The target was a DUF4304 domain-containing protein from Bacteroidota: MIDSDKFQNFVKRTFSFLVTEYGMTLDKEKINGNAFYDIQFRDKDKVISVSLENIENYFQVILFNLNNGQLPDYDDKTRTIHLTELNKKFLTALDKKEFEDNDRQFADIVTEDKTEKQILKSAKDLRLCLKQMNSKRGLPTT

The starting design was a minibinder of 63 residues: SYEIRKRKIQIGDKEIEMEIKRDPDNPDSPSNIVKIKSSGELTPEEEEELDEIKRNFSKFRRR

The predicted pose of the binder on its target:
């Protein structure tokens, strides 16, 4: 079981591009013992939740589209998108160079276990997904 | 044909043992917490924290 401090620090480091490249704010750090962790990054339109349920090692990244600044229900499929769905939509047509270029942005991050490897992979995937989402809107500088 | 798994978590200085029921023949089906034992009496704050853990355990698995 990864402890809460290690999870928080690793997520803040690997997902820091949300703050530095996308201007999001680290909004919430929910810690329930050693059983459940949820780190949320927020801007005016969305929340990105990075969560680990440590009982059975269930890790997920969810994008919430906000309604009047409020989180939708987790079941609301019109306002929630899991990273696995983002990956299917935005990553399947990318060439090897785009993955390699993205990997270089994380080259200084060392993982110590399977959970950290999963977190890092998800951060890499999300960064690529967000880049593709911005490119489809005709914003070549983002 | 259900499987029961035992897990231990920690809330404050209390160890919480959980029994989790899952269907090994259908790994996409949700797992359920079916039994909870604590090493000692929980404070009201710890009880609320445990309730939140239980809610999140069920909620996040339904996607």
């Amino acid at each position: 079981m990864i402890d809460s401090d290690k999870f928080q620090n690793f997520v803040k480091r690997t997902f820091s591009f949300l703050v530095t490249e996308y201007g999001m704010t680290l909004d919430k750090e929910k810690i329930n013992g050693n059983a459940f962790y949820d780190i949320q990054f927020r801007d005016k339109d969305k929340v990105i939740s990075v969560s680990l349920e440590n009982i059975e090692n269930y890790f997920q990244v969810i994008l919430f589209n906000l309604n009047n600044g409020q989180l939708p229900d987790y079941d609301d499929k019109t306002r929630t998108i899991h990273l696995t769905e983002l990956n299917k939509k935005f990553l399947t047509a990318l060439d090897k160079k785009e993955f390699e270029d993205n990997d270089r942005q994380f080259a200084d991050i060392v993982t110590e276990d399977k959970t950290e490897k999963q977190i890092l992979k998800s951060a890499k995937d999300l960064r690529l997904c967000l880049k593709q989402m911005n490119s489809k809107r005709g914003l070549p500088t983002t | 044909s259900y499987e029961i798994r035992k897990r231990k978590i920690q809330i404050g200085d209390k160890e919480i043992e959980m029994e989790i029921k899952r269907d090994p023949d259908n790994p996409d089906s949700p797992s359920n917490i079916v039994k909870i034992k604590s090493s000692g009496e929980l404070t009201p704050e710890e009880e609320e924290e445990l309730d939140e853990i239980k809610r999140n355990f069920s909620k996040f698995r339904r996607r």

The site spanned several target strands, carrying K30, N32, A35, F36, E53, Y58, Q60 and H82, and loops containing N34, I55, E56 and D73 to K77. The binder met it with two strands, a helix and a C-terminal tail. Every structure and binding effect described here was computed, not observed. Each variant was built on the baseline, meaning the best design up to that point, and compared with it.

The first variant was Q10I, in the binder's first strand, where Q10 hydrogen-bonded through its backbone to target N34. The predicted effect on binding was neutral. Isoleucine kept the backbone bonding and added packing against N34. The main chain probably did the useful work here, and the starting design remained the baseline.

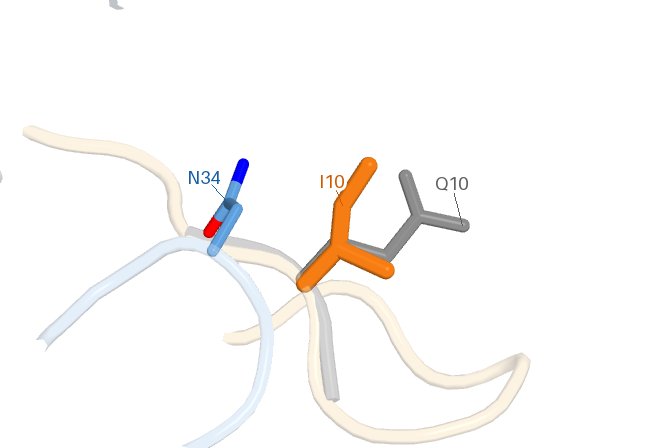
Q10I beside target N34, with the old side chain in gray, the new one in orange and target residues in blue. Here and below, any dashes link polar atoms that lie close in one sampled model; the text follows the consensus of the predictions, so the two can differ.

In the second strand, M18L replaced a methionine that rested on target I55. Placed in the baseline, it left predicted binding about where it was. Leucine also lay against I55, suggesting that either hydrophobic side chain could cover it. Methionine was kept.

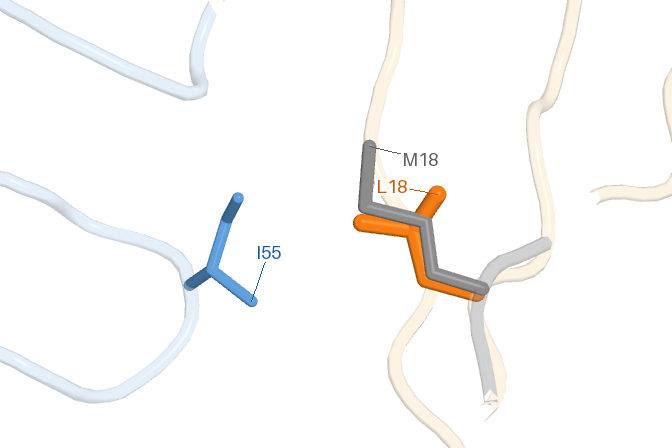
M18L with target I55.

K8L changed a first-strand lysine that only grazed target M1. The substitution was neutral with respect to predicted affinity and was not adopted. Leucine made equally little contact, so this position apparently had little to offer the interface.

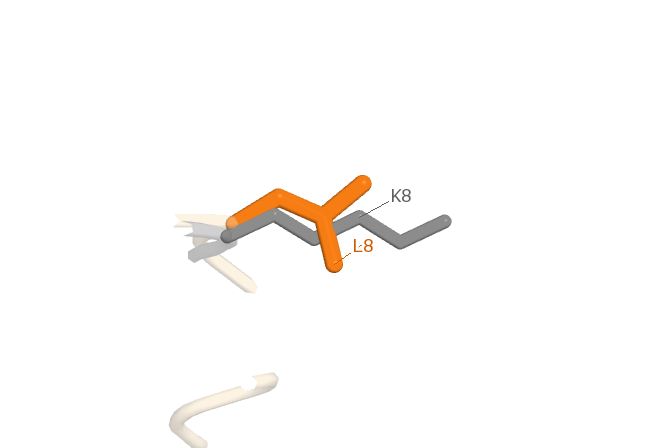
K8L, with no target residue near enough to be drawn.

I11V/E52R combined a strand change with a helix change. Binder I11 had brushed target G33, while E52 formed a salt bridge with target K30 and hydrogen-bonded to and packed on target N32. The variant ranked below the baseline as a predicted binder and was dropped. V11 had no stable contact, and R52 lost the salt bridge and scarcely reached N32. Putting a positive charge near a lysine was the likelier cause, although the substitutions were not separated.

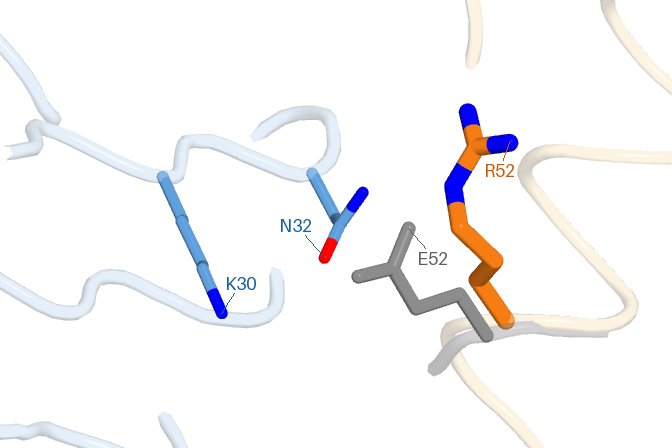
E52R with target K30 and N32.

E49I/N56I replaced two polar residues on the binder's helix. E49 had packed on target N32 and hydrogen-bonded to the backbone of target G33, and N56 had leaned on target F36. With both changes, the binder was expected to grip the target more tightly. The isoleucines packed on N32 and F36 respectively, and binder R55 gained a salt bridge to target D73, though it also approached the like charge of target K30. The G33 hydrogen bond disappeared, as did the contacts of binder E52 with N32. Burying nonpolar side chains, which shed water more readily than polar ones, plausibly outweighed these losses. Neither substitution could be credited alone, and both entered the baseline.

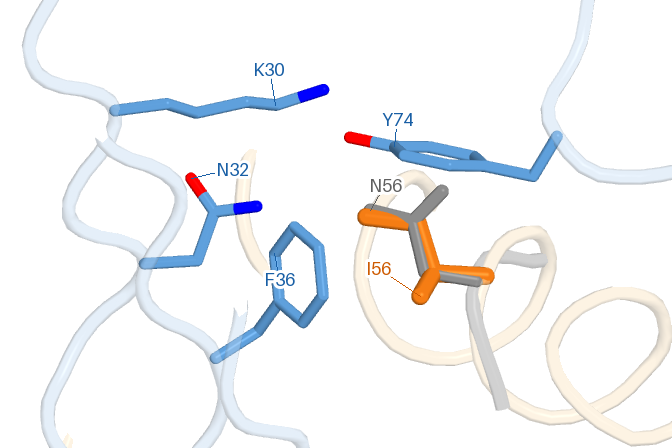
N56I with target K30, N32, F36 and Y74.

Next came I49W/E52A, at helix positions that packed on target N32 and paired with target K30, respectively. The predicted effect was strongly unfavorable for binding, and the pair was discarded. No reliable bound arrangement emerged, so new contacts could not be read. Tryptophan may have been too bulky, and alanine could not form a salt bridge, but their shares of the loss were unknown.

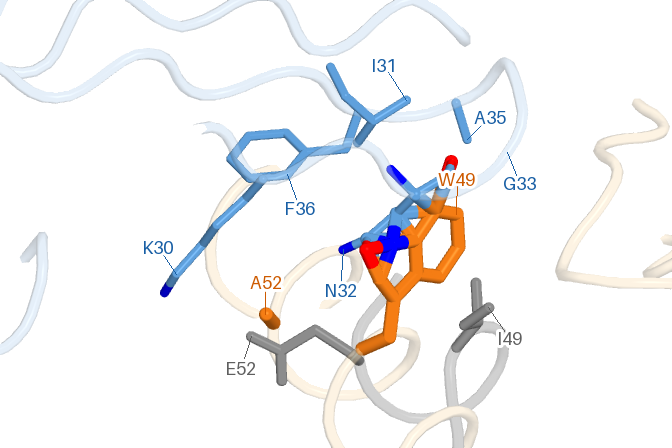
I49W/E52A with target residues including K30, N32, G33 and F36.

I9E put a carboxylate in the first strand, where isoleucine had packed against target A35. It shifted modelled binding sharply for the worse and was rejected. The binder again could not be placed with confidence. An alanine methyl group offers a charge no compensation for leaving water, so this spot probably needed a nonpolar partner.

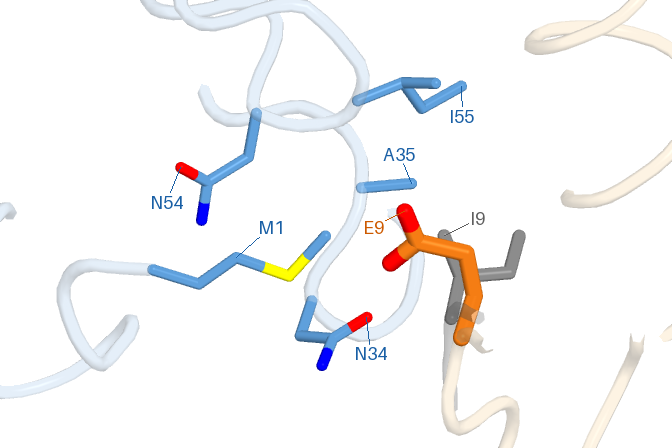
I9E laid onto the baseline's pose, with target residues including N34, A35 and I55.

I11L revisited the strand residue that lightly touched target G33. Predicted affinity was essentially unchanged, and isoleucine stayed. Leucine made the same marginal contact, as might be expected of a similar side chain at the edge of the interface.

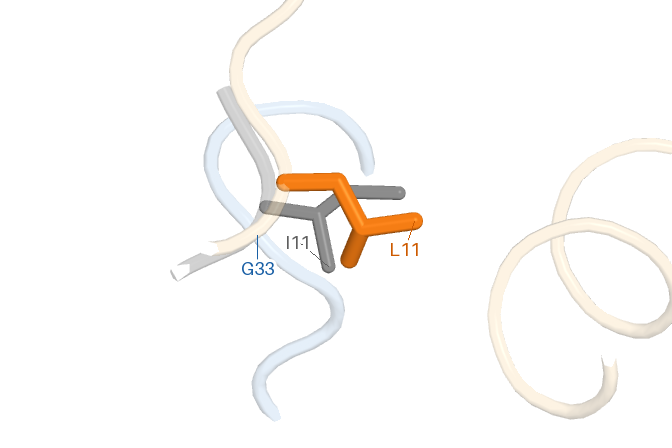
I11L with target G33.

Q10I was then tried in the baseline carrying E49I/N56I, where Q10 still bonded through its backbone to target N34. The variant ranked alongside the baseline in predicted binding and was set aside. Once more the backbone bonds persisted and the added packing on N34 brought no evident benefit.

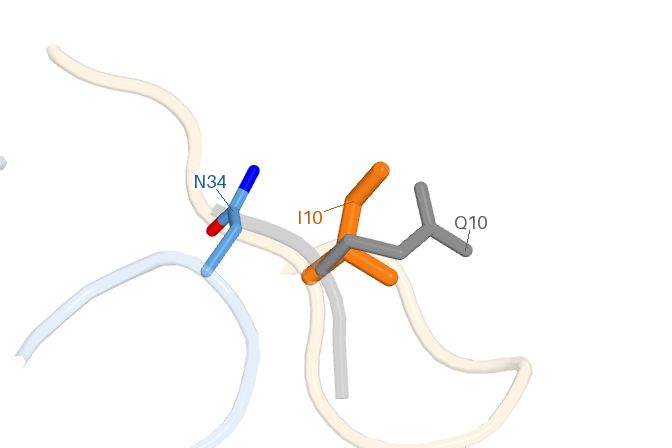
Q10I with target N34.

R61Y altered the tail. Binder R61 had paired with target E53 in the starting design but now only skimmed target Y58. With tyrosine, the binder was expected to hold on about as tightly as before. The ring packed against target D75 and H82 and hydrogen-bonded to H82. Why these additions did not help was unclear from the contacts, and arginine was retained.

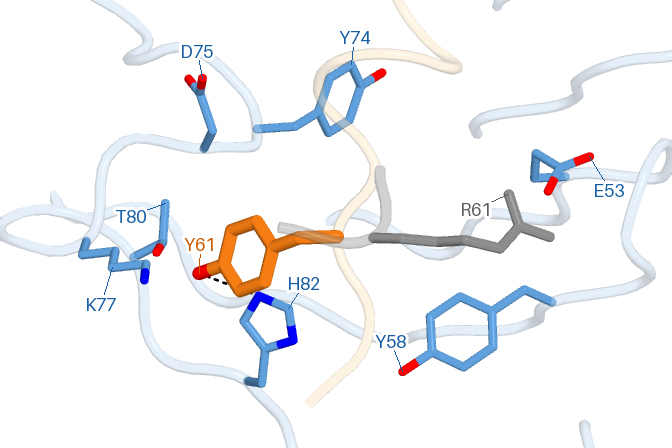
R61Y with target residues including Y58, D75 and H82.

E52R/F60S changed the binder's partner for target K30 together with a tail phenylalanine that nestled among target F36, S51, E53, Y58, Q60 and Y74. The computed effect was highly unfavorable, and neither change was kept. The binder shifted on the target: R52 now lay against F36 and Y74 and paired with target D38, while S60 hardly reached Y58. Binder R7 also lost its hydrogen bond to the backbone of target I55. Removing a large ring while reversing a charge probably undermined the original fit.

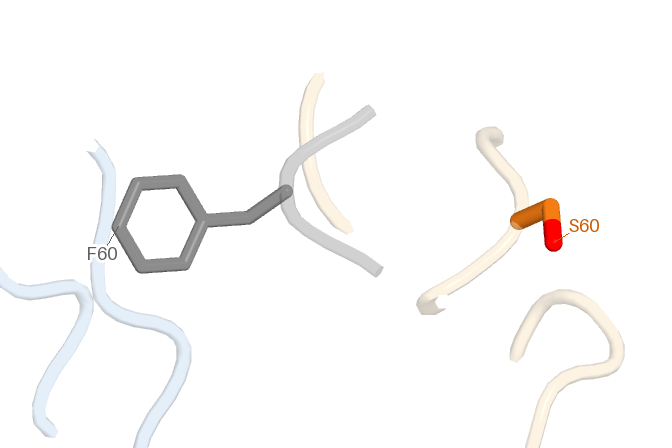
F60S, with the baseline binder laid onto the variant's pose and no target residue close enough to draw.

I20L moved a methyl branch on a second-strand residue that was just touching target I55 and E56. Placed in the baseline, it shifted predicted binding favorably and was carried forward. Leucine packed against E56, whose partners changed: salt bridges from binder R5 and R7 gave way to one from binder R61 and a hydrogen bond from binder S31. Binder F60 also gained a backbone hydrogen bond to target Q60. Leucine's shape may have seated this target loop better, with effects beyond its own contact.

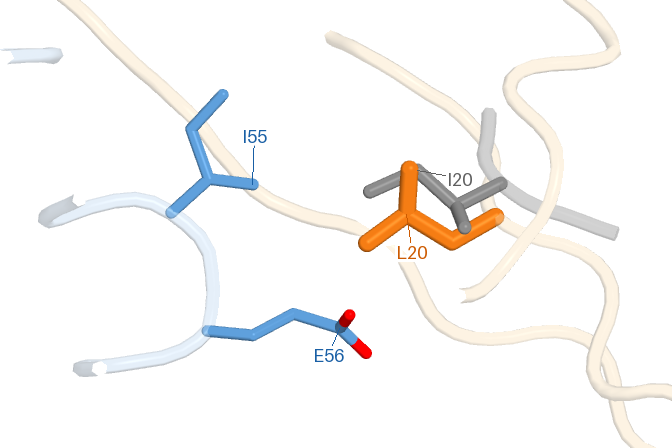
I20L with target I55 and E56.

F60R changed only the tail phenylalanine, which sat in the hollow lined by target F36, Y58, Y74 and their neighbors. The substitution reduced predicted affinity and was not kept. Arginine still touched F36 and Y74 and hydrogen-bonded to target S51, but no longer packed on target E53, Y58 or Q60. The salt bridge between binder R55 and target D73 was also lost. A flexible, charged chain seemed a poor replacement for a flat ring in this aromatic setting.

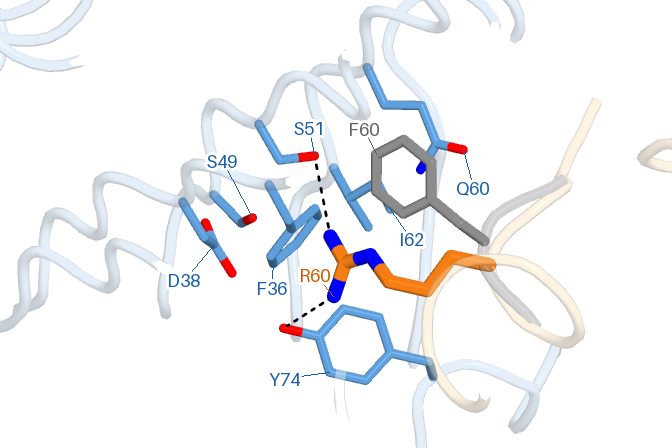
F60R with target residues including F36, S51, Q60 and Y74.

In E52H/R61G, both original binder residues had formed salt bridges, E52 with target K30 and R61 with target E56, and R61 had also rested on target Y58. The variant ranked far below the baseline as a predicted binder and was abandoned. Its placement was too uncertain to interpret. Losing both charge pairs could have been responsible, and glycine may also have loosened the tail.

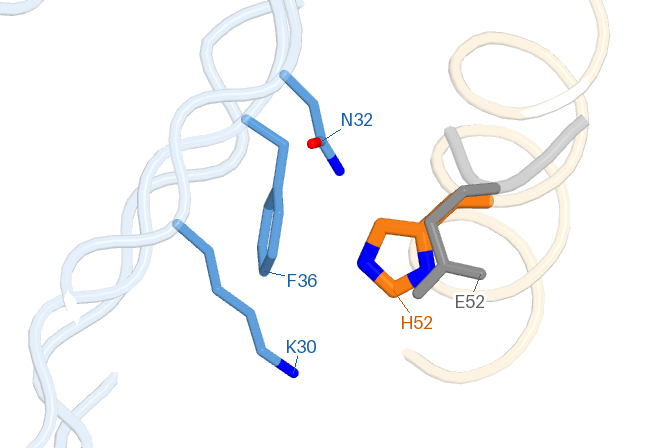
E52H with target K30, N32 and F36.

E52D shortened the helix residue paired with target K30 by one methylene while preserving its charge. The resulting binder was expected to grip more tightly, and it became the baseline. Aspartate kept the salt bridge and restored a hydrogen bond to target N32, while binder R55 no longer sat close to K30. The shorter side chain apparently held its carboxylate where it could serve both target residues.

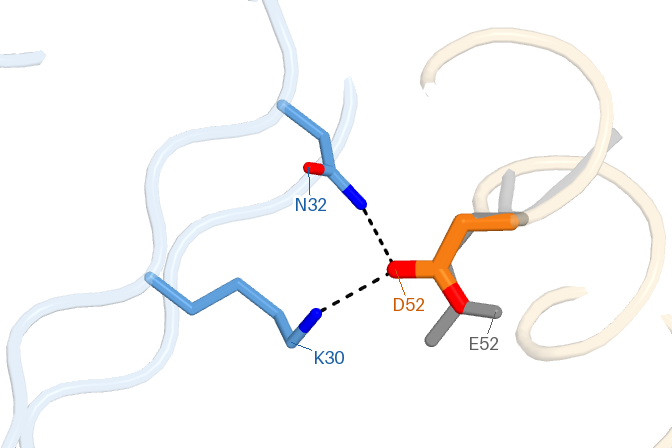
E52D with target K30 and N32.

R7L/D52S replaced two charged binder residues. R7 had packed on target I55 and hydrogen-bonded to its backbone, and D52 had engaged target K30 and N32. The predicted effect was very unfavorable, so the baseline stood. L7 retained the packing and S52 the bond to N32, but the hydrogen bond to I55 and the K30 salt bridge were gone, as was the pairing of binder R55 with target D73. These polar links likely mattered, though the loss could not be assigned to either substitution.

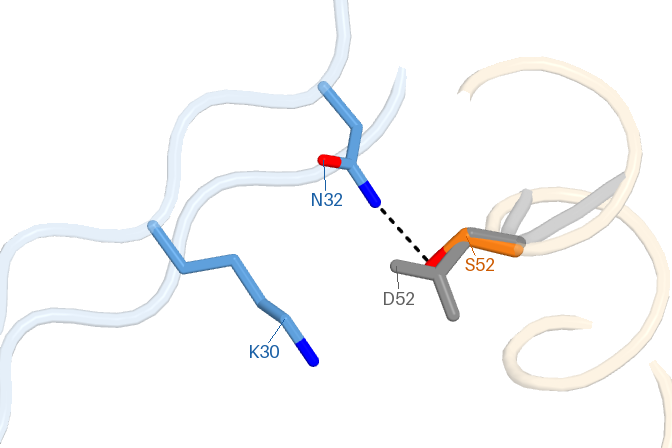
D52S with target K30 and N32.

F57L changed a helix residue whose ring lay across target E53, I55 and E56. It shifted modelled binding unfavorably, and phenylalanine stayed. Leucine reached E53 and I55 but not E56, suggesting that hydrophobicity alone was insufficient and that the breadth of the ring counted.

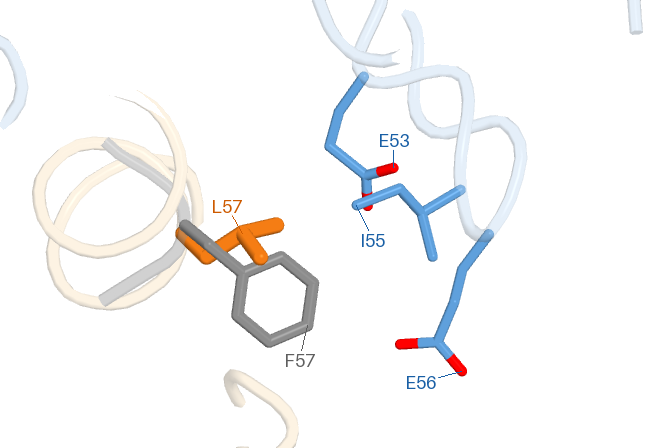
F57L with target E53, I55 and E56.

F60R was tested again in the baseline containing D52, where the phenylalanine still filled the hollow among target F36, Y58 and Y74. The substitution greatly reduced predicted affinity and was rejected. This time arginine packed on target E53, Y58 and Q60 and bonded to the Y58 backbone, but left F36 and Y74. Binder K59 also lost its salt bridge to target D73. In each attempt arginine covered only part of the hollow, which probably explained both losses.

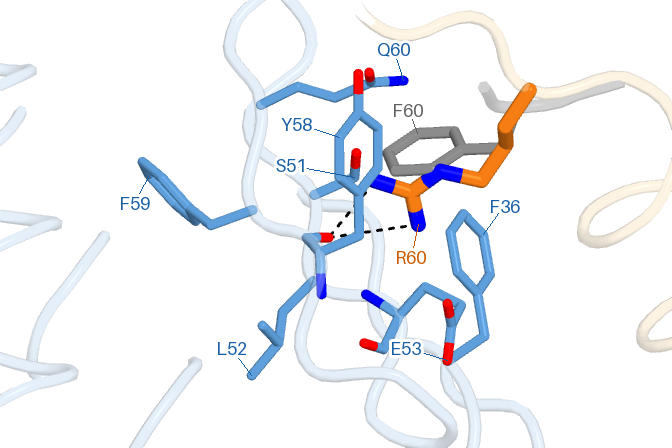
F60R with target residues including F36, E53, Y58 and Q60.

S31N enlarged a binder loop residue that hydrogen-bonded to target E56. The variant ranked below the baseline in predicted binding and was not adopted. Asparagine made only glancing contact with E56, and binder R61 lost its hold on both E56 and target Y58, although binder R7 regained a salt bridge to E56. The small hydroxyl side chain seemed to fit this polar network better.

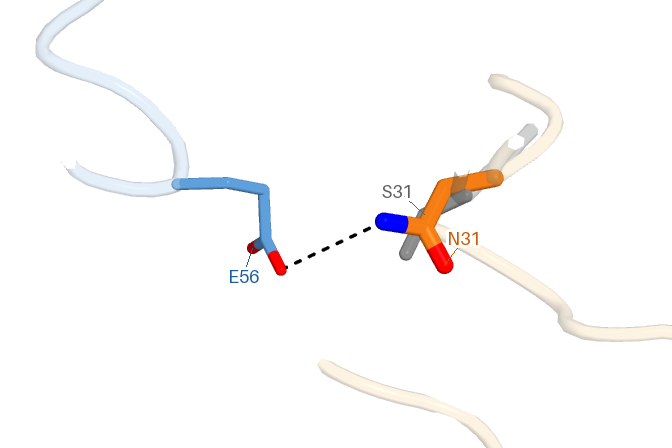
S31N with target E56.

The best design overall carried I20L/E49I/E52D/N56I. It had a confidently modelled interface and was predicted to bind far better than the starting design.

Its sequence was: SYEIRKRKIQIGDKEIEMELKRDPDNPDSPSNIVKIKSSGELTPEEEEILDDIKRIFSKFRRR

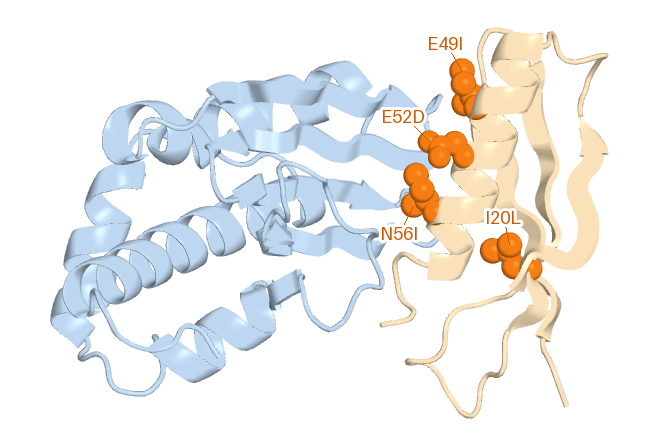
The final complex, with the target in pale blue, the binder in pale orange and side chains that differ from the start as orange spheres.

For this target, the predictions favored a nonpolar core with well-placed polar contacts around it. The core used phenylalanine at binder position 60 among target F36, Y58 and Y74, and another at 57 across target E53, I55 and E56. It also drew on isoleucine at 9 against target A35, leucine at 20 against target E56, and isoleucines at 49 and 56, supported only as a pair, against target N32 and F36. Around it, the predictions preferred a short acid at binder position 52 for target K30 and N32, and serine at 31 for target E56. Binder R7 and R61 appeared worth keeping, though the evidence came from double substitutions. Binder positions 8, 10, 11 and 18 tolerated the single hydrophobic replacements tried, without gain. The changes to avoid were an acid at 9, arginine at 60, a smaller side chain at 57, asparagine at 31 and probably any loss of the negative charge at 52, which fared poorly each time but was never tested alone.